Side-chain swaps in a minibinder against a DUF1273 domain-containing protein

Target, a DUF1273 domain-containing protein from Bacillota: MRKTCALTGHRELSPDFDKNTLYDRLEEMIRSGCDRFLCGMAAGFDLAALECLVDLREKYRITLVACVPYLGQERGFPEPEKERYRRLMGMCDEKVILAGRYEAGCLLLRNRYMAVRADVVLAYCERGHGGTAYTVRYAQQHGVPVEFVKFHQKKED

Starting minibinder: QMSVKEALEQFTAEELQEIVDDAKFQLKSGLLSNREYNQYRAMKRRYELALYYARNPEARRANDQ

Structure prediction before any mutation:
């Protein structure tokens, strides 16, 4: 079964964030039938997930779609994140650009675009407010299932 | 360009909150020209007023624009 997965998550990653856990979760999504991934290209969760998906291309045929709210989205990113953004953008198979410049609501529209075109949303959401929480609720309201990824500190002595 | 009335017609309170939050993030970047900063700040203020009315309908009816 071929499915589209939309990614949504916080721009700031908690100290508990673990890229290996994210990689494994994304591999689970692939094995469950997802072969097309929509990424909002935001700093934080989005770019981390996209890196994992690029690595997973060594094992799986998957399509990576950059869903960009406006041209120049990376302008305010820290410099290492700008380099990461540019590299990963060049590795996406498809690009959707919602606006030519920052406009009111462009990030909202990008999030709605992704949610309604997905068969499932994978969310890193630790708060009941903000853009990620909104996207989760929007997907649920439109009958799109939401699955969560969580990162937990493990006490190993 | 979008008026407060138009914003209230197109967006829920939750959506208006997201628009305001994004504008706040852009204004904190430190990379905006003076022109961009003034434009984004004016936009944020309009959407903050729209958000206020979305959450306080009685105030909206008294001050309909």
């Amino acid at each position: 079964m071929r499915k589209t997965c939309a990614l949504t998550g916080h721009r700031e990653l908690s100290p508990d964030f673990d890229k290996n856990t994210l990689y494994d979760r994304l591999e689970e999504m692939i094995r469950s039938g997802c072969d097309r991934f929509l990424c909002g290209m935001a700093a934080g969760f989005d770019l981390a997930a996209l890196e994992c998906l690029v690595d997973l291309r060594e094992k799986y045929r998957i399509t990576l779609v950059a869903c960009v709210p406006y041209l120049g989205q990376e302008r305010g990113f820290p410099e290492p994140e700008k380099e990461r953004y540019r590299r990963l953008m060049g590795m996406c198979d498809e690009k959707v650009i919602l606006a030519g410049r920052y406009e009111a609501g462009c990030l909202l529209l990008r999030n709605r675009y992704m949610a309604v075109r997905a068969d499932v949303v994978l969310a890193y959401c630790e708060r009941g407010h903000g853009g990620t929480a909104y996207t989760v609720r929007y997907a649920q309201q439109h009958g799109v299932p939401v699955e969560f990824v969580k990162f937990h500190q493990k006490k190993e002595d | 360009q979008m008026s407060v009335k138009e914003a209230l017609e197109q967006f829920t309170a939750e959506e208006l909150q997201e628009i305001v939050d994004d504008a706040k993030f852009q204004l904190k970047s430190g990379l905006l020209s003076n022109r961009e900063y003034n434009q984004y700040r004016a936009m944020k203020r309009r959407y903050e007023l729209a958000l206020y009315y979305a959450r306080n309908p009685e105030a909206r009816r008294a001050n309909d624009q």

Nothing was measured experimentally; all structures and effects on binding were computational predictions.

(1) F11Y+E15Q changed the binder's loop residue Phe11, which touched target Leu108, and Glu15 in helix 2, which contacted target Leu108, hydrogen-bonded to Tyr134 and formed a salt bridge with Arg112. Relative to the starting design, the modelled interface deteriorated sharply. The variant could not be placed reliably on the target. Losing the charge opposite Arg112 was a plausible cause, although the added hydroxyl at position 11 may also have mattered.

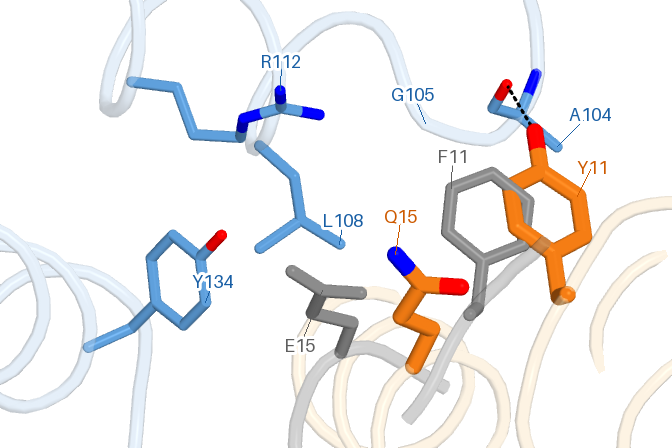
F11Y+E15Q near target Leu108, Arg112 and Tyr134, with old side chains in gray, new ones in orange and target residues in blue. Only one of the repeated predictions is pictured each time, with dashes for its possible hydrogen bonds; the text follows the consensus of the predictions, so the two can differ.

(2) D22S replaced the binder's Asp22, a helix 2 residue lying against target Leu107. This single swap was predicted to be very harmful. No dependable binding geometry emerged, suggesting that the site needed more reach than serine offered, a negative charge, or both.

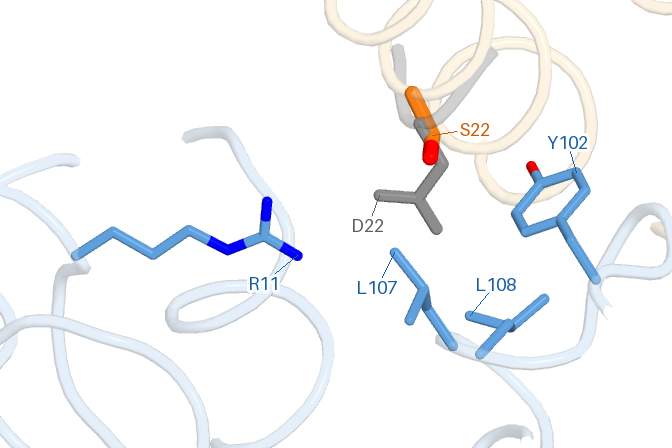
D22S beside target Arg11, Tyr102, Leu107 and Leu108.

(3) D22N+A23L altered the same aspartate and its neighbour Ala23, whose backbone hydrogen-bonded to target Tyr102. The modelled interface deteriorated, and the starting sequence remained the working design. Asn22 still touched target Leu107, Leu23 rested on Tyr102 and binder Leu31 reached Gly76. However, binder Gln26 lost its hydrogen bond to target Tyr70, and Met43 parted from Tyr102 and Ala104, losses that may have outweighed the gains.

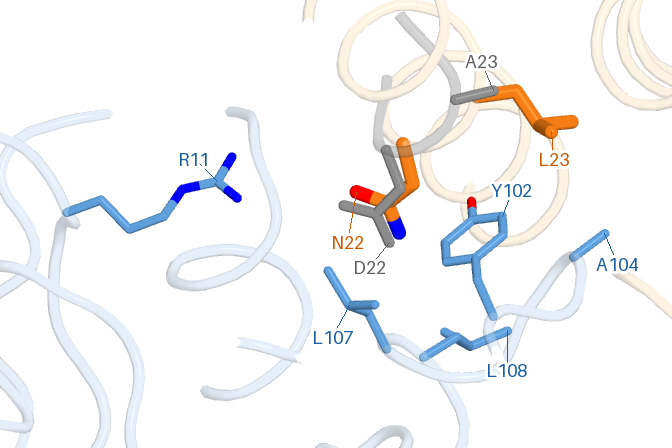
D22N+A23L with target Tyr102, Ala104 and Leu107.

(4) D22E+A23I again changed the binder residues facing target Leu107 and Tyr102. The modelled interface improved, and this variant became the working design. Glu22 hydrogen-bonded to target Tyr102 and to the backbone of Gly105, Leu107 and Leu108, while Ile23 met target Ala104; binder Met43 lost its Tyr102 contact. The extra methylene probably brought the carboxylate within reach of backbone NH groups at the start of a target helix, a favorable setting for negative charge. Neither swap was tested alone.

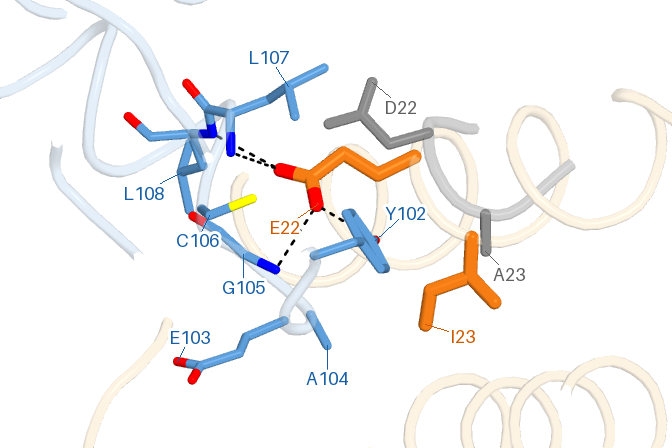
D22E+A23I against the target stretch from Tyr102 to Leu108.

(5) E22S+Q26I exchanged Glu22, with its bonds to the target backbone, and Gln26, which lay on target Tyr102 one helical turn away. Great harm was predicted, and the binder had no credible placement. Serine was probably too short to reproduce the glutamate's bonds, in keeping with variant 2, though Ile26 could have contributed.

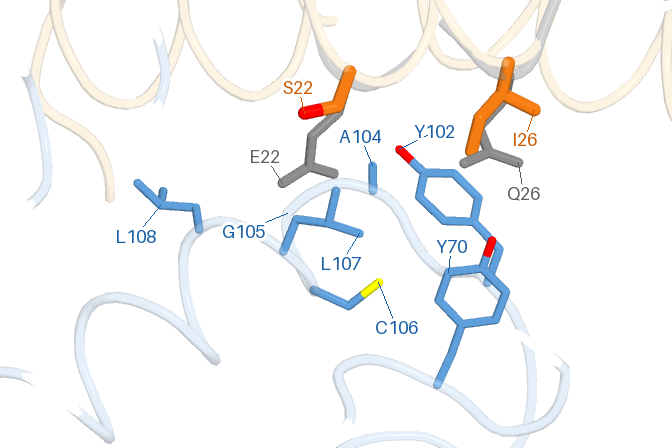
E22S+Q26I laid onto the earlier design's pose, near target Tyr70, Tyr102 and Ala104 to Leu108.

(6) E18K reversed the charge of Glu18 in helix 2, which touched target Gly130 and Tyr134 and hydrogen-bonded to the backbone of Gly131. The swap was predicted to be harmful. Lys18 kept the Tyr134 contact but lacked the hydrogen bond and sat near the positive target Arg137. Binder Glu22 also lost its bonds to Tyr102 and Gly105, although Met43 regained Tyr102. Charge repulsion and the missing bond may have shifted the helix.

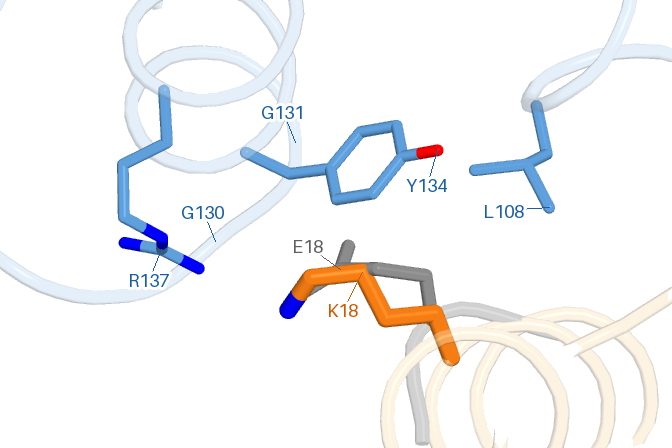
E18K among target Gly130, Gly131, Tyr134 and Arg137.

(7) E22I+M43I put isoleucine in place of both the backbone-binding Glu22 and Met43, a helix 3 residue touching target Ala104. The modelled interface deteriorated severely, leaving no trustworthy arrangement of the two chains. An isoleucine side chain cannot form hydrogen bonds, which made position 22 the likelier source of the damage.

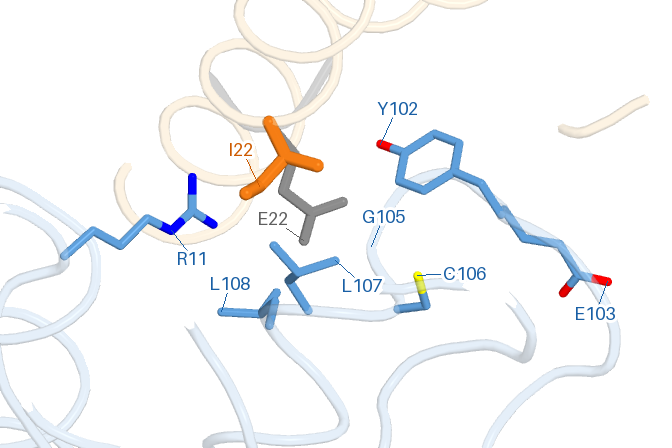
E22I superimposed on the earlier design's pose, with target Tyr102 and Gly105 to Leu108.

(8) E22H+L31P changed Glu22 together with the binder's loop residue Leu31, which contacted target Arg75 and Gly76 and hydrogen-bonded to Arg75 through its own backbone. The pair was predicted to be harmful. His22 retained only a contact with Leu107, Pro31 kept only the backbone bond, and binder Ile23 left target Ala104. Loss of the glutamate's hydrogen bonds offered one explanation, but the effect of proline could not be separated from it.

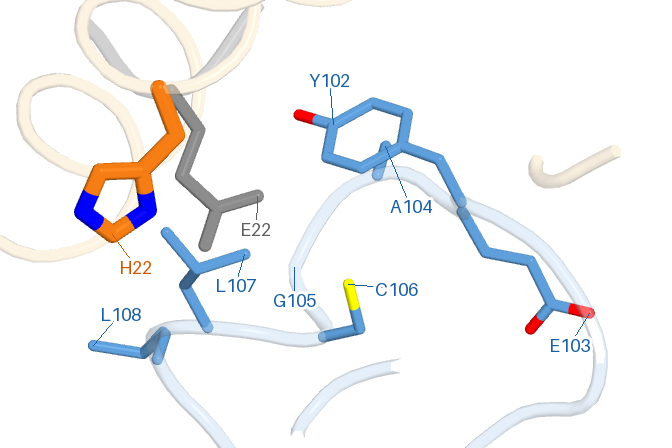
E22H facing target residues Tyr102 to Leu108.

(9) Q26W placed a large aromatic group in helix 2, where Gln26 had rested on target Tyr102. The modelled interface deteriorated. Trp26 reached target Arg75 and Gly76 as well as Tyr102, but binder Glu14 and Glu18 no longer lay against Tyr134, nor Glu22 against Gly105. Accommodating the ring may have cost the helix its fit farther along.

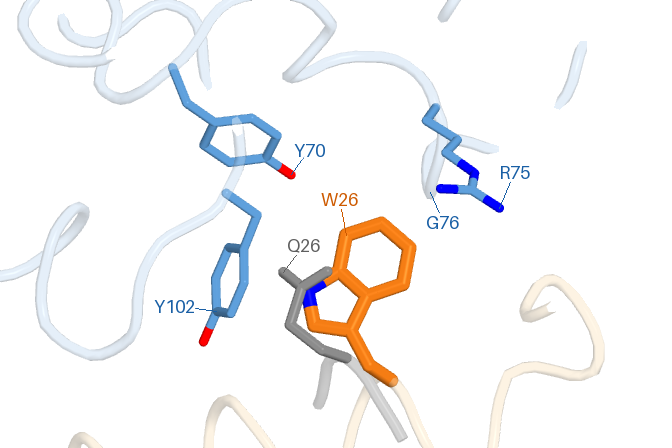
Q26W with target Tyr70, Arg75, Gly76 and Tyr102.

(10) E15M+Y47A replaced Glu15, the partner of target Arg112, Tyr134 and Leu108, and Tyr47 in helix 3, which touched target Ala104. These swaps were predicted to be highly harmful, and the bound position became uncertain. Methionine could not form the salt bridge and alanine offered little packing surface, so either loss might have been responsible.

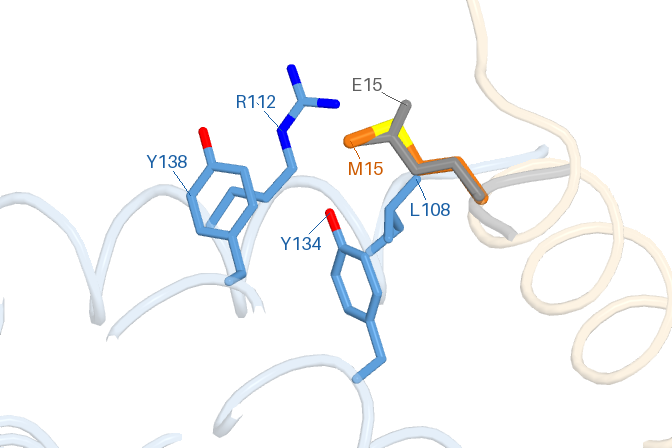
E15M laid onto the earlier design's pose, beside target Leu108, Arg112, Tyr134 and Tyr138.

(11) I23K+Y40S altered Ile23 in helix 2, which met target Ala104, and Tyr40 in helix 3, which leaned on target Tyr102. A large deterioration of the modelled interface followed, with no reliable complex to inspect. Adding a charge and removing an aromatic ring probably left this largely nonpolar patch poorly covered.

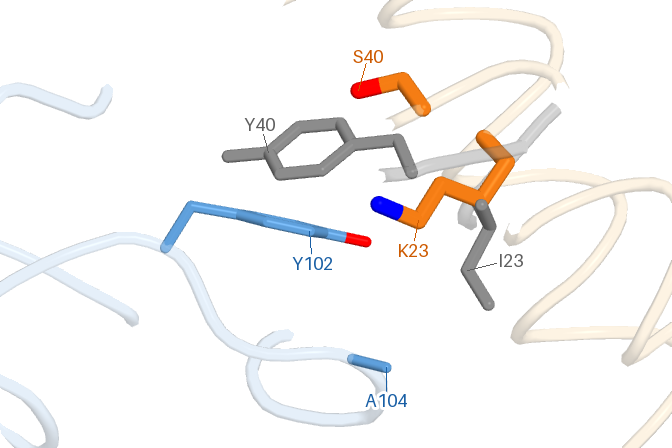
I23K+Y40S next to target Tyr102 and Ala104.

(12) L31A shortened the binder loop residue that contacted target Arg75 and Gly76. The swap was predicted to be helpful and joined D22E+A23I in the working design. Ala31 gave up Gly76 but still touched Arg75 and kept its backbone hydrogen bond to it, while binder Met43 regained target Tyr102. The leucine's bulk appeared unnecessary, and a smaller side chain may have let the loop settle more easily.

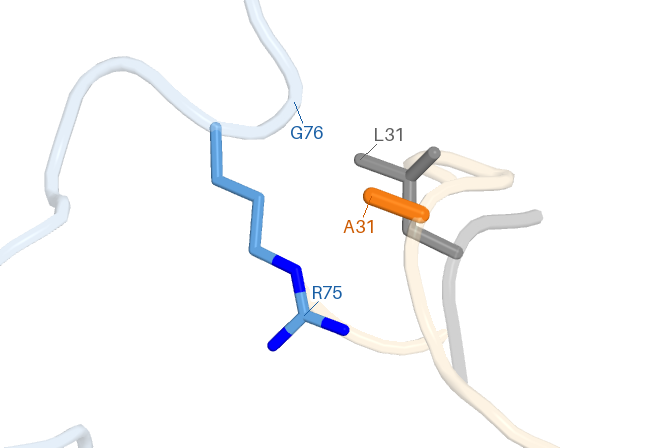
L31A alongside target Arg75 and Gly76.

(13) E14R+E22R reversed two charges on helix 2: Glu14, which touched target Tyr134 and paired with Arg137, and Glu22, which bonded to Tyr102 and the target backbone. The modelled interface deteriorated greatly, and no convincing binding mode was found. Arg14 would be expected to repel Arg137, while Arg22 would be a poor partner for backbone NH groups.

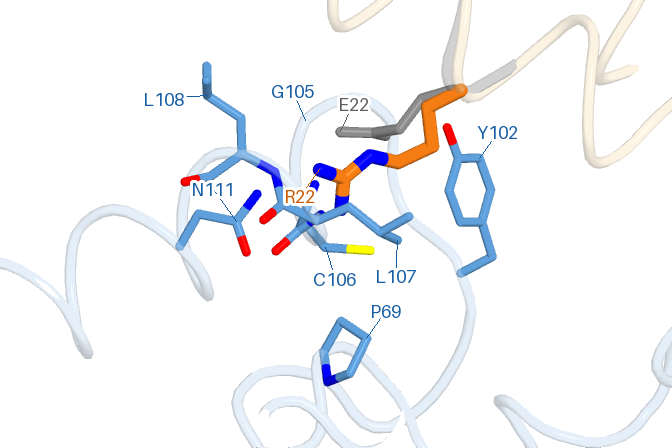
E22R overlaid on the earlier design's pose, with target Tyr102, Gly105 to Leu108 and Asn111.

(14) F11Y+I19F enlarged Phe11, which touched target Leu108, and Ile19 in helix 2, which sat against target Ala104, Gly105 and Leu108. The combination was predicted to be very harmful. Phe19 kept the same partners, but Tyr11 made no persistent contact with the target and binder Ile23 lost Ala104. The ring at position 19 may have crowded the interface; alternatively, the fault may have lain with F11Y, which was also present in variant 1.

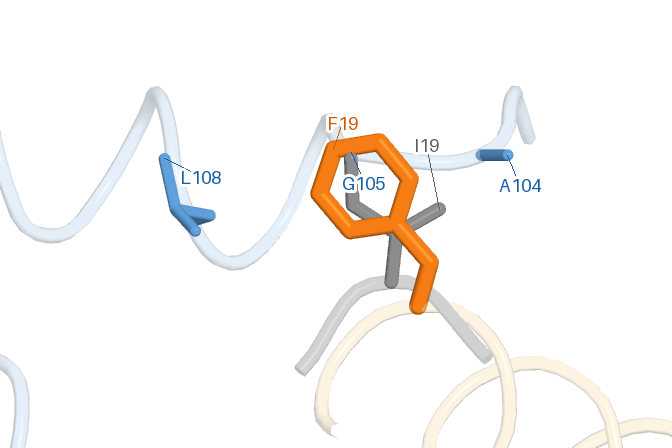
I19F against target Ala104, Gly105 and Leu108.

(15) N34Q+M43V changed two helix 3 residues: Asn34, which had no consistent target contact, and Met43, which touched target Tyr102 and Ala104. The modelled interface improved, and both swaps entered the working design. Gln34 likewise found no regular partner, and Val43 only grazed Ala104. The contacts did not explain the gain, which could not be assigned to either swap.

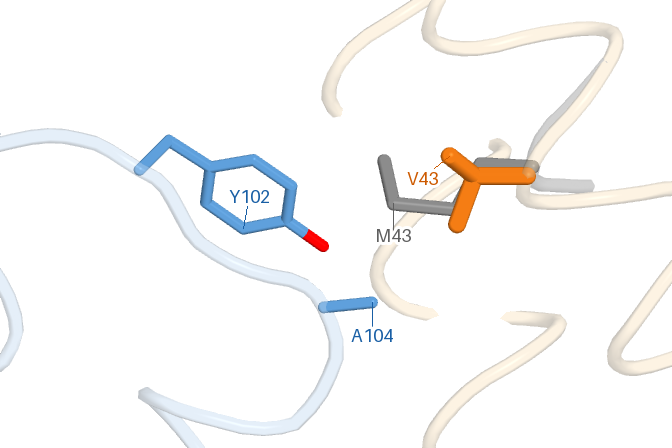
M43V near target Tyr102 and Ala104.

(16) I19H introduced a polar ring where Ile19 had fitted against target Ala104, Gly105 and Leu108. It was predicted to be strongly harmful, and the binder could not be positioned with confidence. Together with variant 14, this suggested that the site preferred an aliphatic side chain to a ring.

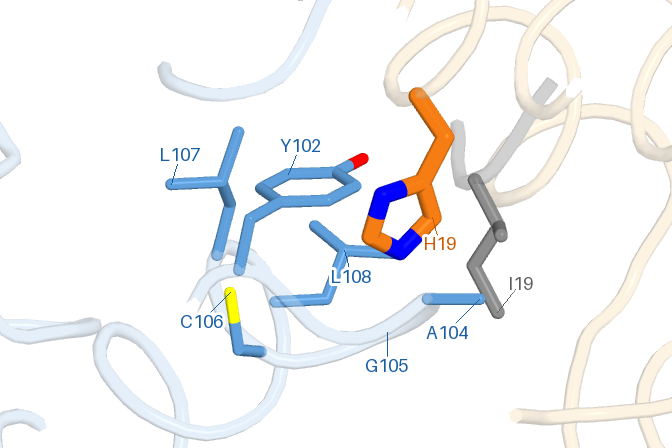
I19H with target Tyr102 and Ala104 to Leu108.

(17) E22S+A31D replaced the backbone-binding Glu22 and the loop residue Ala31, which touched and hydrogen-bonded to target Arg75. The modelled interface deteriorated steeply, and no well-defined complex resulted. Any attraction between Asp31 and Arg75 apparently failed to offset the serine at position 22, and the aspartate may itself have been unfavorable.

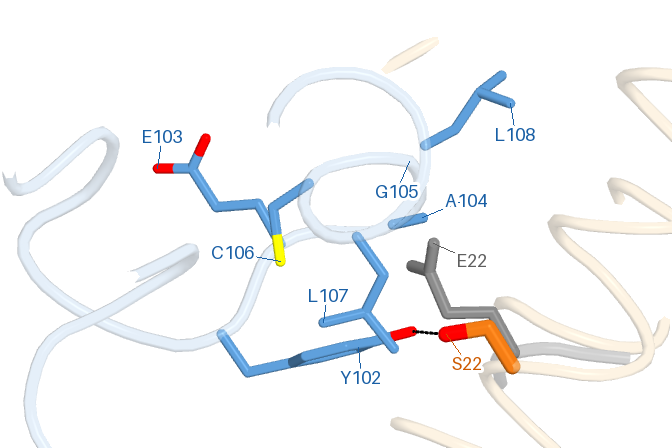
E22S opposite target residues Tyr102 to Leu108.

The best design overall was variant 15, carrying D22E+A23I+L31A+N34Q+M43V. Its interface was modelled with confidence and was greatly improved over the start.

Final sequence: QMSVKEALEQFTAEELQEIVDEIKFQLKSGALSQREYNQYRAVKRRYELALYYARNPEARRANDQ

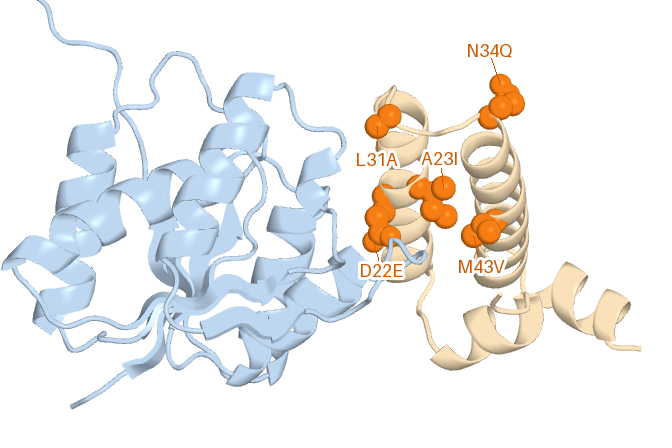
The final complex, with the target in pale blue, the binder in pale orange and side chains that differ from the start as orange spheres.

The predictions favored a binder whose helix 2 presented acidic side chains around a small hydrophobic patch. The best-supported choice was glutamate at position 22, long enough to reach target Tyr102 and the backbone of Gly105, Leu107 and Leu108; every variant without an acid there fared worse, although most carried a second swap. Glutamate was also preferred at position 18, by target Gly131, and, on the evidence of paired swaps only, at positions 14 and 15, opposite Arg137 and Arg112. Isoleucine suited positions 19 and 23, against the target surface around Ala104.

Around this core, the favored binder kept Phe11 on target Leu108, Gln26 at Tyr70 and Tyr102, Tyr40 on Tyr102 and Tyr47 on Ala104. Alanine was preferred to leucine at position 31, where the backbone supplied the hydrogen bond to target Arg75, and position 43 did not need a long side chain. Binder Phe25 touched target Arg11 and Glu36 formed a salt bridge with Arg75, but neither was varied. The predictions argued against neutralizing or reversing the helix 2 acids at the interface, placing rings at positions 19 or 26, and trading the packing side chains at 23 and 40 together for charged or small polar ones.